The surface this binder covered was largely helical, with a patch of aromatic and aliphatic side chains beside a run of glutamates, arginines at the edges, and the chain's N-terminal tail alongside. It belonged to a nucleotidyltransferase domain-containing protein from Thermosulfurimonas, and the binder was a miniprotein of 93 residues. All structures and outcomes here were computed rather than measured, with each change judged by how a model rated the predicted interface.

Target sequence: MVAPREIQNVEDLREFLRRFVLGRRVRIYLFGSRARGDSTETSDVDLALEGPPEEVRRLLVELSEICEESCLPQKVDLVDLNLVEESFRQRVRKEGILWAP

Starting binder: PEITEEELRRHVREAIRRVRRRLGEGYSNEELARAVYEDLVRRGVIEEDGEWWVFVSRRGSLRVLRIPDSESEPALYVLVPLREVEAEEAAEQ

Here is the predicted structure of the unmutated complex.
């Protein structure tokens, strides 16, 4: 319980993610309103994961659990870029902010 | 040598059993996780340097996570369902 509760805000989450993906072949992009600059403090945190399908699937499960146990007031939406339409994937790569690594 | 996820999971399972025998009944998930962390540190399985997270998930598993410092030491993340440990303990009686 102790460690996930240390994630209390969006910056804590970004810092955790940078460390958590070290040594994995995955990238995490912030997208949506926070990436566009039109978010509020309560806006969702939209994250897109890119990498080998099995690695991304495992990471999604792990991150979902960690975010559930955290003290983040925002909802974290996790998207597997392997499962989306190509147009969406290109938009994330173009307009998203690389958060991790 | 680097511990594998399988070896870590085995140590975690045994730590849960030891801690549950010591704590008895009425402990919280937070108490269980803290005691398991302390047990694993005492036995040298994990290090007391803040790179390890131990917690009980809402899904009823004790989780142990190593947060990496470098690309040469990727994350370790293991889980042990508490119901499995409880069933093993019940079967021993």
């Amino acid at each position: 319980m102790v460690a996930p509760r240390e994630i209390q805000n969006v910056e804590d989450l970004r810092e955790f993610l940078r460390r958590f993906v070290l040594g994995r072949r995955v990238r995490i992009y912030l997208f949506g309103s926070r990436a566009r600059g039109d978010s509020t403090e309560t806006s969702d945190v939209d994250l897109a994961l890119e990498g080998p399908p099995e690695e991304v699937r495992r990471l999604l499960v792990e991150l979902s659990e960690i975010c559930e146990e955290s003290c983040l007031p925002q909802k974290v939406d996790l998207v597997d870029l392997n499962l989306v339409e190509e147009s969406f994937r290109q938009r994330v790569r173009k307009e998203g902010i690389l958060w991790a690594p | 040598p680097e511990i594998t996820e399988e070896e870590l999971r085995r140590h975690v399972r045994e730590a849960i059993r030891r801690v549950r025998r010591r704590l008895g009944e009425g402990y919280s998930n937070e108490e269980l996780a803290r005691a398991v962390y302390e047990d694993l540190v005492r036995r040298g399985v994990i290090e007391e340097d803040g790179e390890w997270w131990v917690f009980v998930s809402r899904r009823g598993s004790l989780r142990v996570l190593r947060i990496p410092d470098s690309e040469s030491e990727p994350a370790l993340y293991v889980l042990v369902p508490l119901r499995e440990v409880e069933a093993e303990e019940a079967a021993e009686q």

In the starting model, the binder's Trp53, Phe55, Leu65 and Ile67 covered a hydrophobic patch that included the target's Pro4, Ile7, Phe16 and Phe20. The binder's Arg58, Arg59 and Arg63 paired with the target's Glu69, Glu68 and Glu65. Each step below was compared with the working design, the best one up to that point.

## Step 1: Asp69

Replacing the binder's Asp69 with Glu sharply lowered predicted affinity. This loop aspartate had formed a salt bridge with the target's Arg19, whereas the variant could not be placed reliably. Glutamate keeps the charge and adds only a methylene, so lost charge could not explain the drop.

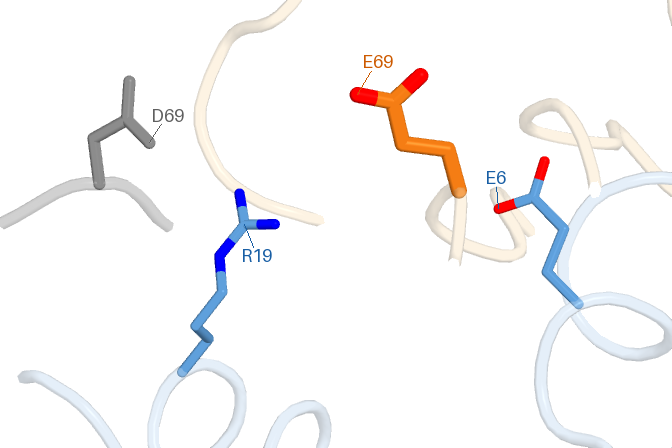
Asp69 to Glu, laid onto the earlier pose near the target's Glu6 and Arg19, with the old side chain gray, the new one orange and target residues blue. Here and below, any dashes link polar atoms that lie close in one sampled model; the text counts only contacts that most of the models share.

## Step 2: Trp53 and Ile67

Trp53 to Ile, together with Ile67 to Trp, was strongly disfavored by the calculation. From the first strand, Trp53 had covered the target's Ala3, Pro4, Ile7 and Phe16, while the loop residue Ile67 lay against Phe16 and Arg19. No dependable pose remained. Shrinking one side chain and enlarging the other may have spoiled the fit, though their effects could not be separated.

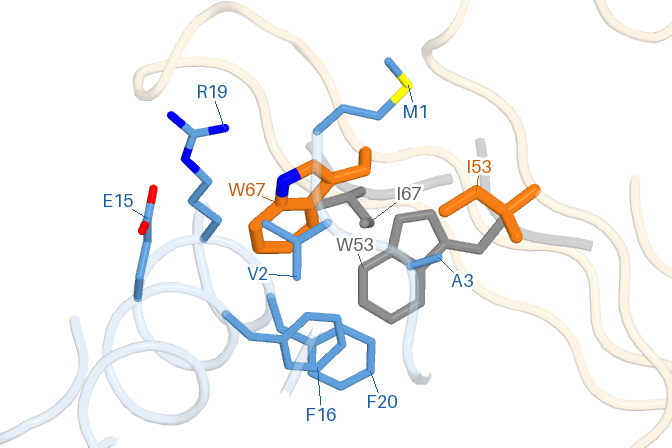
Trp53 to Ile and Ile67 to Trp, with target residues including Ala3, Phe16, Arg19 and Phe20.

## Step 3: Glu5

Glu5 to Lys, in the binder's first helix, was expected to hurt binding. The glutamate had paired with the target's Arg58, and the variant's position was uncertain. Lysine would bring like charges together there, a plausible reason for the loss.

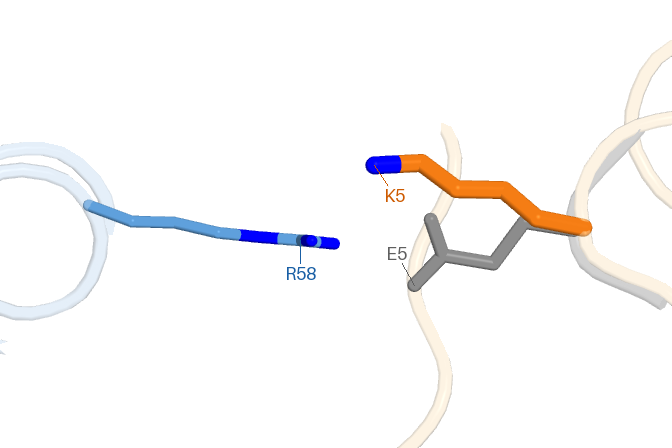
Glu5 to Lys, laid onto the earlier pose beside the target's Arg58.

## Step 4: Val56

With Val56 changed to Phe, predicted affinity fell. This first-strand valine had only grazed the target's Glu69, and the variant had no well-defined placement. So marginal a contact did little to explain the result.

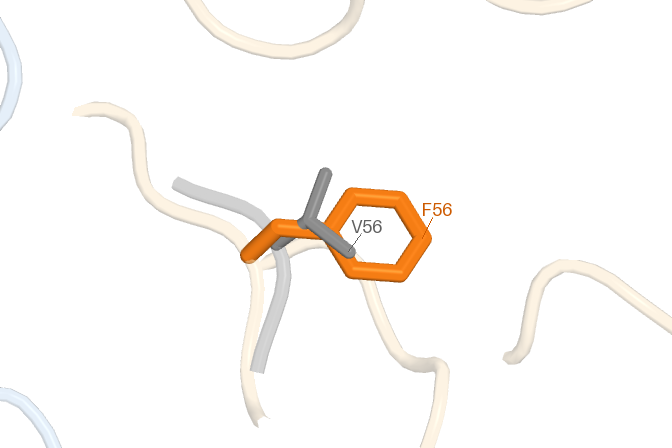
Val56 to Phe, with no target residue close enough to be drawn.

## Step 5: Ser57 and Arg63

Ser57 to Asn and Arg63 to Lys together brought a large fall in predicted affinity. Ser57, on the first strand, had brushed the target's Glu69, and Arg63, on the second, had formed a salt bridge with Glu65. Both replacements were chemically mild, yet the model could not settle on a complex, and neither could be singled out.

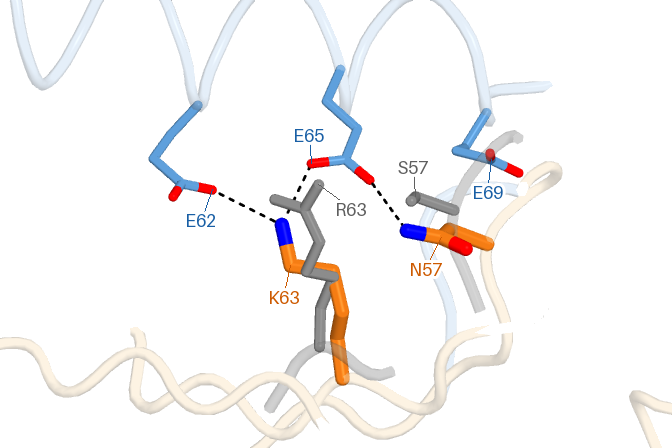
Ser57 to Asn and Arg63 to Lys, near the target's Glu62, Glu65 and Glu69.

## Step 6: Ile67 and Glu71

The calculation weighed heavily against Ile67 to Phe combined with Glu71 to His. Ile67 had rested on the target's Phe16 and Arg19, while Glu71, also in a loop, scarcely reached Leu22 and Gly23. The new arrangement was uncertain. A rigid ring may fit poorly where isoleucine sat, but the histidine could also have contributed.

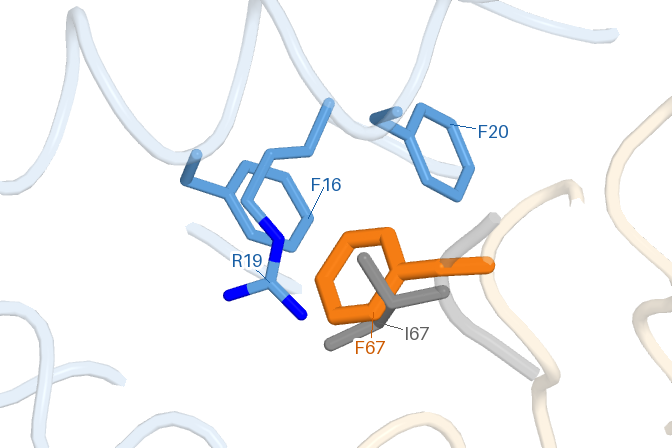
Ile67 to Phe, with the target's Phe16, Arg19 and Phe20.

## Step 7: Glu30

Glu30 to Phe, in the second helix, was disfavored by the calculation. The glutamate had no lasting contact with the target, and the variant gave no trustworthy pose, so the contacts left this result unexplained.

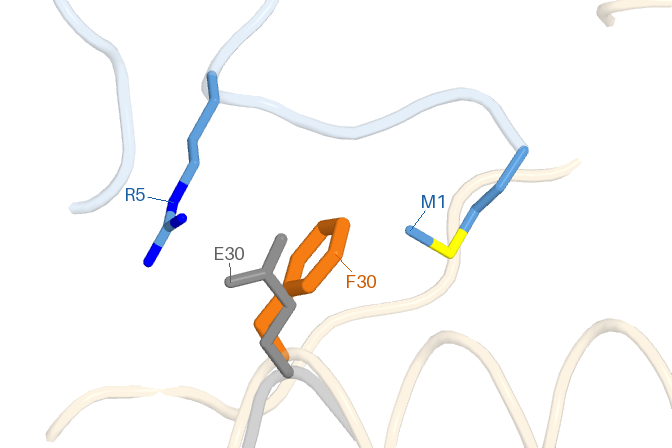
Glu30 to Phe, near the target's Met1 and Arg5.

## Step 8: Glu30, Arg59, Glu71 and Tyr77

Glu30 to Gln, Arg59 to Gln, Glu71 to Asp and Tyr77 to Lys were jointly expected to hurt a great deal. The two glutamates had made little or no contact. Arg59, however, had paired with the target's Glu68, and Tyr77, on the third strand, had lain against Glu62 and hydrogen-bonded to Glu65. Losing that charge and ring may explain why no convincing complex emerged.

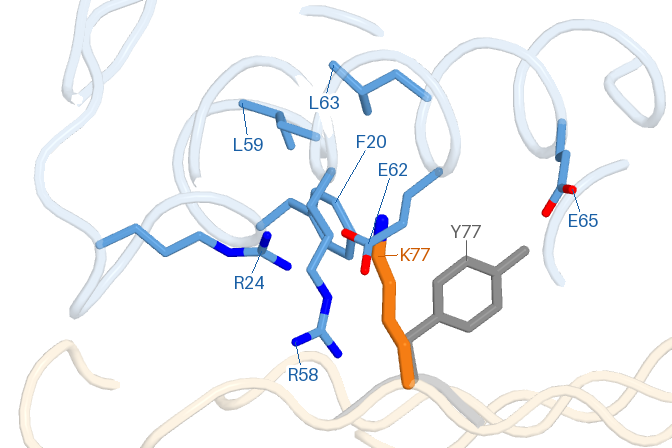
Tyr77 to Lys, laid onto the earlier pose among target residues including Phe20, Glu62 and Glu65.

## Step 9: Arg58 and Arg59

Predicted affinity dropped when the binder's Arg58 became Lys and Arg59 became Leu. In their loop, Arg58 had packed against and hydrogen-bonded to the target's Glu68 and Glu69, with a salt bridge to the latter, while Arg59 paired with Glu68. The variant could not be positioned with confidence. Lysine offers fewer hydrogen bonds and leucine no charge, probably a poorer match for this acidic edge. The starting sequence remained the working design.

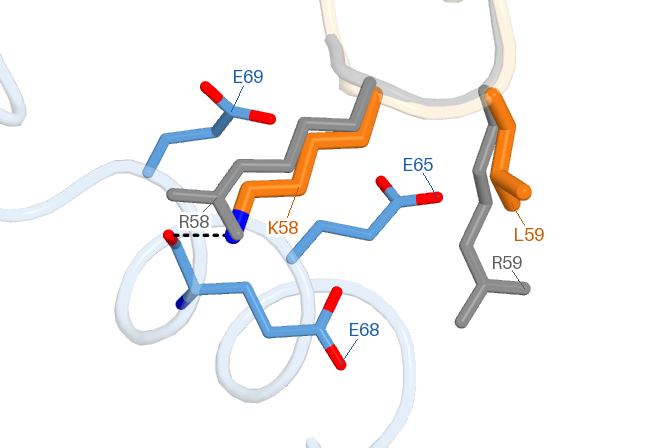
Arg58 to Lys and Arg59 to Leu, facing the target's Glu65, Glu68 and Glu69.

## Step 10: Arg34, Val54, Ala75 and Leu79

Arg34 to Glu, Val54 to Leu, Ala75 to Pro and Leu79 to Arg raised predicted affinity, and all were carried forward. On the third strand, Arg79 made a salt bridge with the target's Glu65, where leucine had made no steady contact. Val54 had shared a backbone hydrogen bond with the target's Met1; Leu54 instead packed against Met1 and bonded to the backbone of Val2. Glu34, in the second helix, now brushed Met1. The loop residue Pro75 gave up alanine's contact with Phe20 and lightly touched Leu22 and Arg24.

Elsewhere, the binder's Tyr37 gained a contact with Met1, Trp52 a backbone hydrogen bond with Val2, and Phe55 a contact with Ile66. A firmer hold on the tail and the added charge pair were plausible contributors, but no replacement was tested alone.

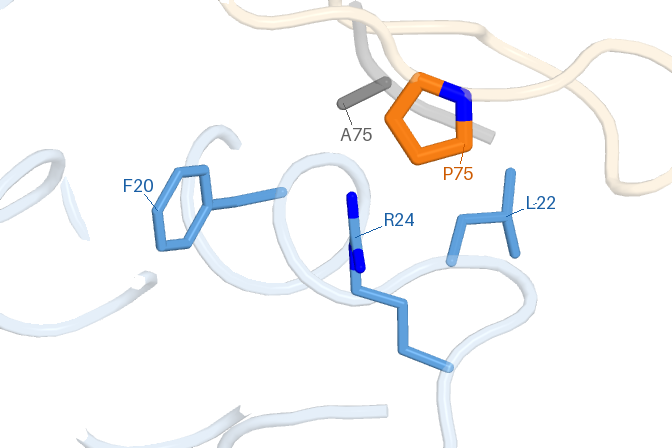
Ala75 to Pro, near the target's Phe20, Leu22 and Arg24.

## Step 11: Ile67 and Asp69

Ile67 to Phe with Asp69 to Gly sent predicted affinity steeply down. Ile67 had been touching the target's Phe16, Arg19 and Phe20, with a backbone hydrogen bond to Arg19, and Asp69 had paired with that arginine. No reliable pose survived. Every aromatic tried at position 67 had now accompanied a large loss, suggesting limited room, though always alongside another replacement.

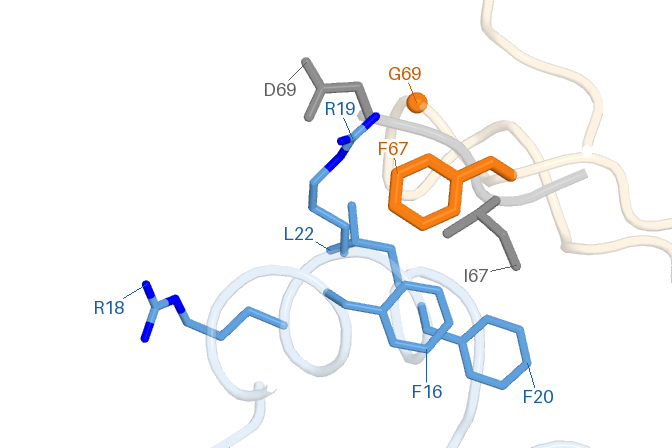
Ile67 to Phe and Asp69 to Gly, with target residues including Phe16, Arg19 and Phe20.

## Step 12: Arg63

Arg63 to Val was favored by the calculation and entered the working design. The arginine's salt bridges with the target's Glu62 and Glu65 gave way to simple packing against Glu65. The binder's Ser57 gained a hydrogen bond to Glu65, Glu51 paired with Arg19, and Glu30 touched Val2, while Tyr37, Trp52 and Trp53 lost contacts with Met1 or Val2. Valine suits a strand, and with Arg79 already serving Glu65, a positive charge here may have been dispensable.

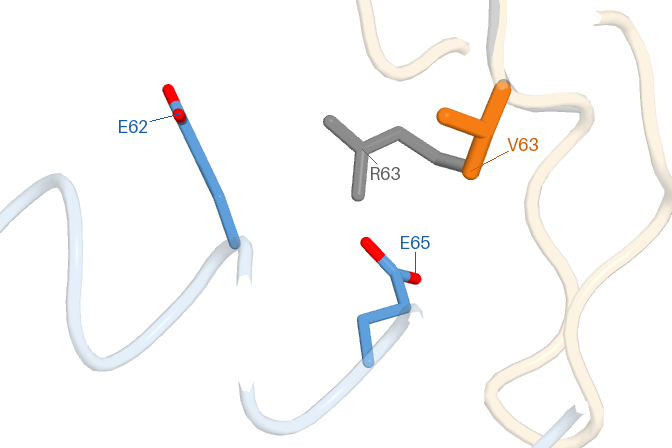
Arg63 to Val, beside the target's Glu62 and Glu65.

## Step 13: Ile16

Ile16 to Val, in the first helix, was expected to help and was kept. Neither side chain had a steady contact with the target. Yet the binder's Tyr37 returned to Met1, and Trp52 and Trp53 to Val2, while Glu30 let go of Val2. Any benefit was presumably indirect, perhaps through the binder's internal packing.

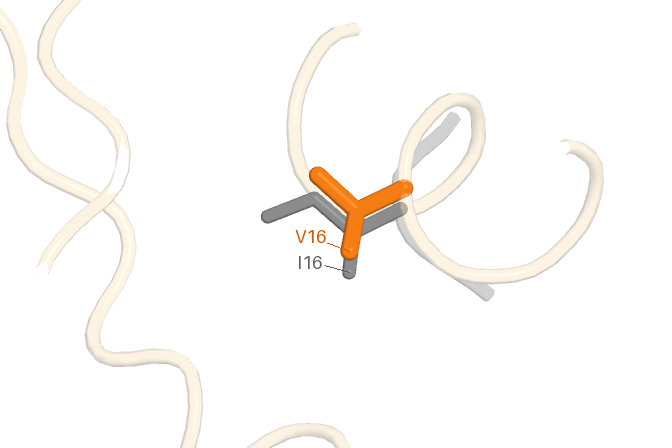
Ile16 to Val, with no target residue near enough to be drawn.

## Step 14: Asp69

Asp69 to Glu left predicted affinity essentially unchanged and was not adopted. By now the aspartate only skimmed the target's Arg19 and Leu22, and glutamate skimmed Leu22 alone. The same replacement had been very costly in step 1, so its effect seemed to depend on the surrounding design, perhaps on how much that design relied on the Arg19 pairing.

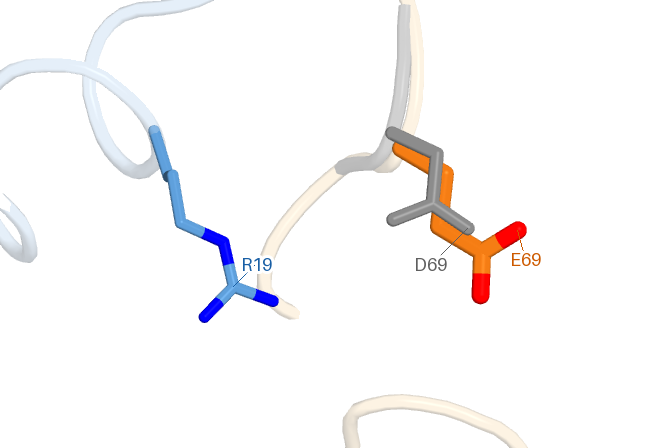
Asp69 to Glu, near the target's Arg19.

## Step 15: Asp49 and Leu65

Predicted affinity rose with Asp49 to Gly and Leu65 to Ala, and both joined the working design. The loop glycine lightly touched the target's Met1, where aspartate had made no steady contact. On the second strand, Leu65 had by this point been packing against Ile66, and alanine lost that contact. The binder's Glu51 also parted from Arg19, and Tyr77 from Phe20. These contacts, mostly losses, did not account for the gain.

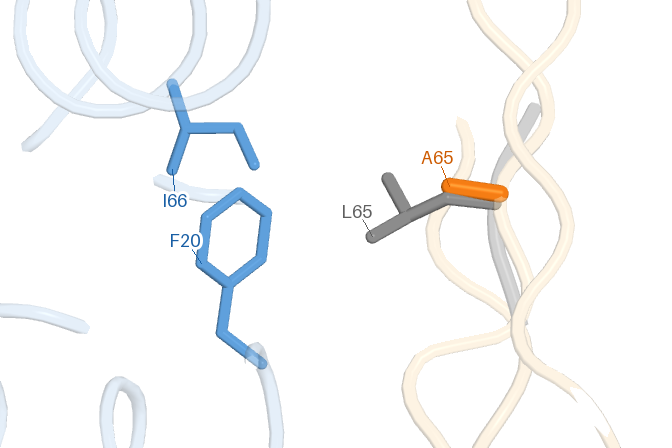
Leu65 to Ala, near the target's Phe20 and Ile66.

## Step 16: Glu5 and Arg58

Glu5 to Tyr with Arg58 to Ser, both on the binder, was disfavored by the calculation. Tyrosine lost the salt bridge to the target's Arg58 and found no steady partner. Serine still hydrogen-bonded to the target's Glu68 and Glu69, but lacked arginine's packing and its salt bridge to Glu69. Losing these charge pairs was a likely cause, consistent with steps 3 and 9.

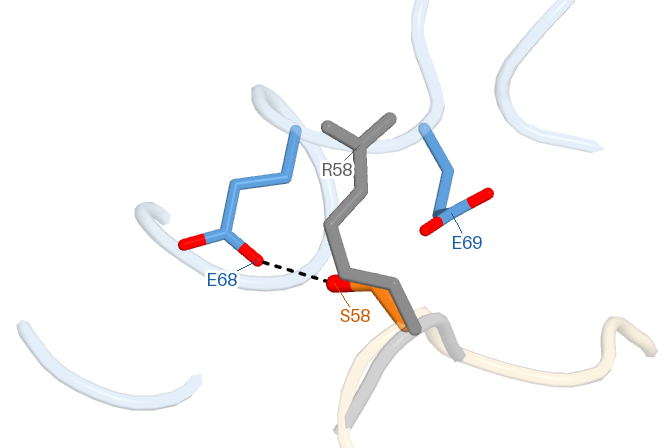
Arg58 to Ser, with the target's Glu68 and Glu69.

## What the target wanted

The best design came from step 15, with a confidently modelled interface and predicted affinity far above the start. It carried Val16, Glu34, Gly49, Leu54, Val63, Ala65, Pro75 and Arg79.

Best binder: PEITEEELRRHVREAVRRVRRRLGEGYSNEELAEAVYEDLVRRGVIEEGGEWWLFVSRRGSLVVARIPDSESEPPLYVRVPLREVEAEEAAEQ

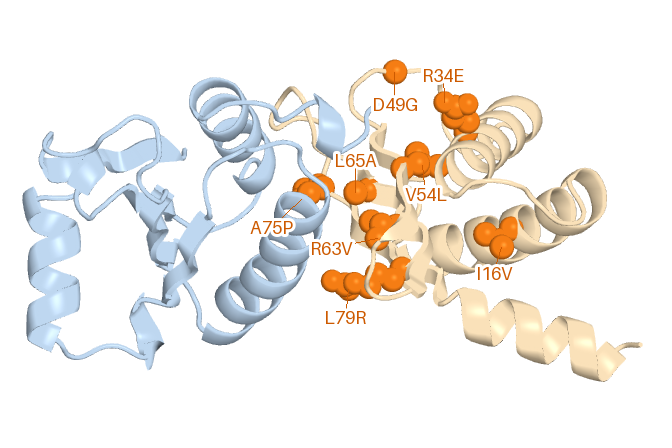
The final complex, with the target pale blue, the binder pale orange and side chains that differ from the start as orange spheres.

The predictions favored hydrophobic cover for the target's tail and nonpolar patch. That meant a large aromatic at the binder's position 53, reaching from Val2 to Phe16, Phe55 over Pro4 and Ile66, and an aliphatic Ile67 against Phe16, Arg19 and Phe20. The backbone of Trp52 and Leu54 held the target's Val2, while Leu54 and Tyr37 packed against Met1.

Around this, they favored complementary charges. The binder's Arg58, Arg59 and Arg79 met the target's Glu69, Glu68 and Glu65, with Ser57 and Tyr77 also hydrogen-bonding to Glu65. The binder's acidic Glu5, Glu30 and Asp69 met the target's Arg58, Arg5 and Arg19. Positions 63 and 65 could be small and uncharged.

The calculations argued against lysine at binder position 5 and phenylalanine at 30 or 56. With less certainty, because the replacements came in groups, they also argued against aromatics at 67 and against giving up Trp53, Tyr77 or the arginines at 58 and 59.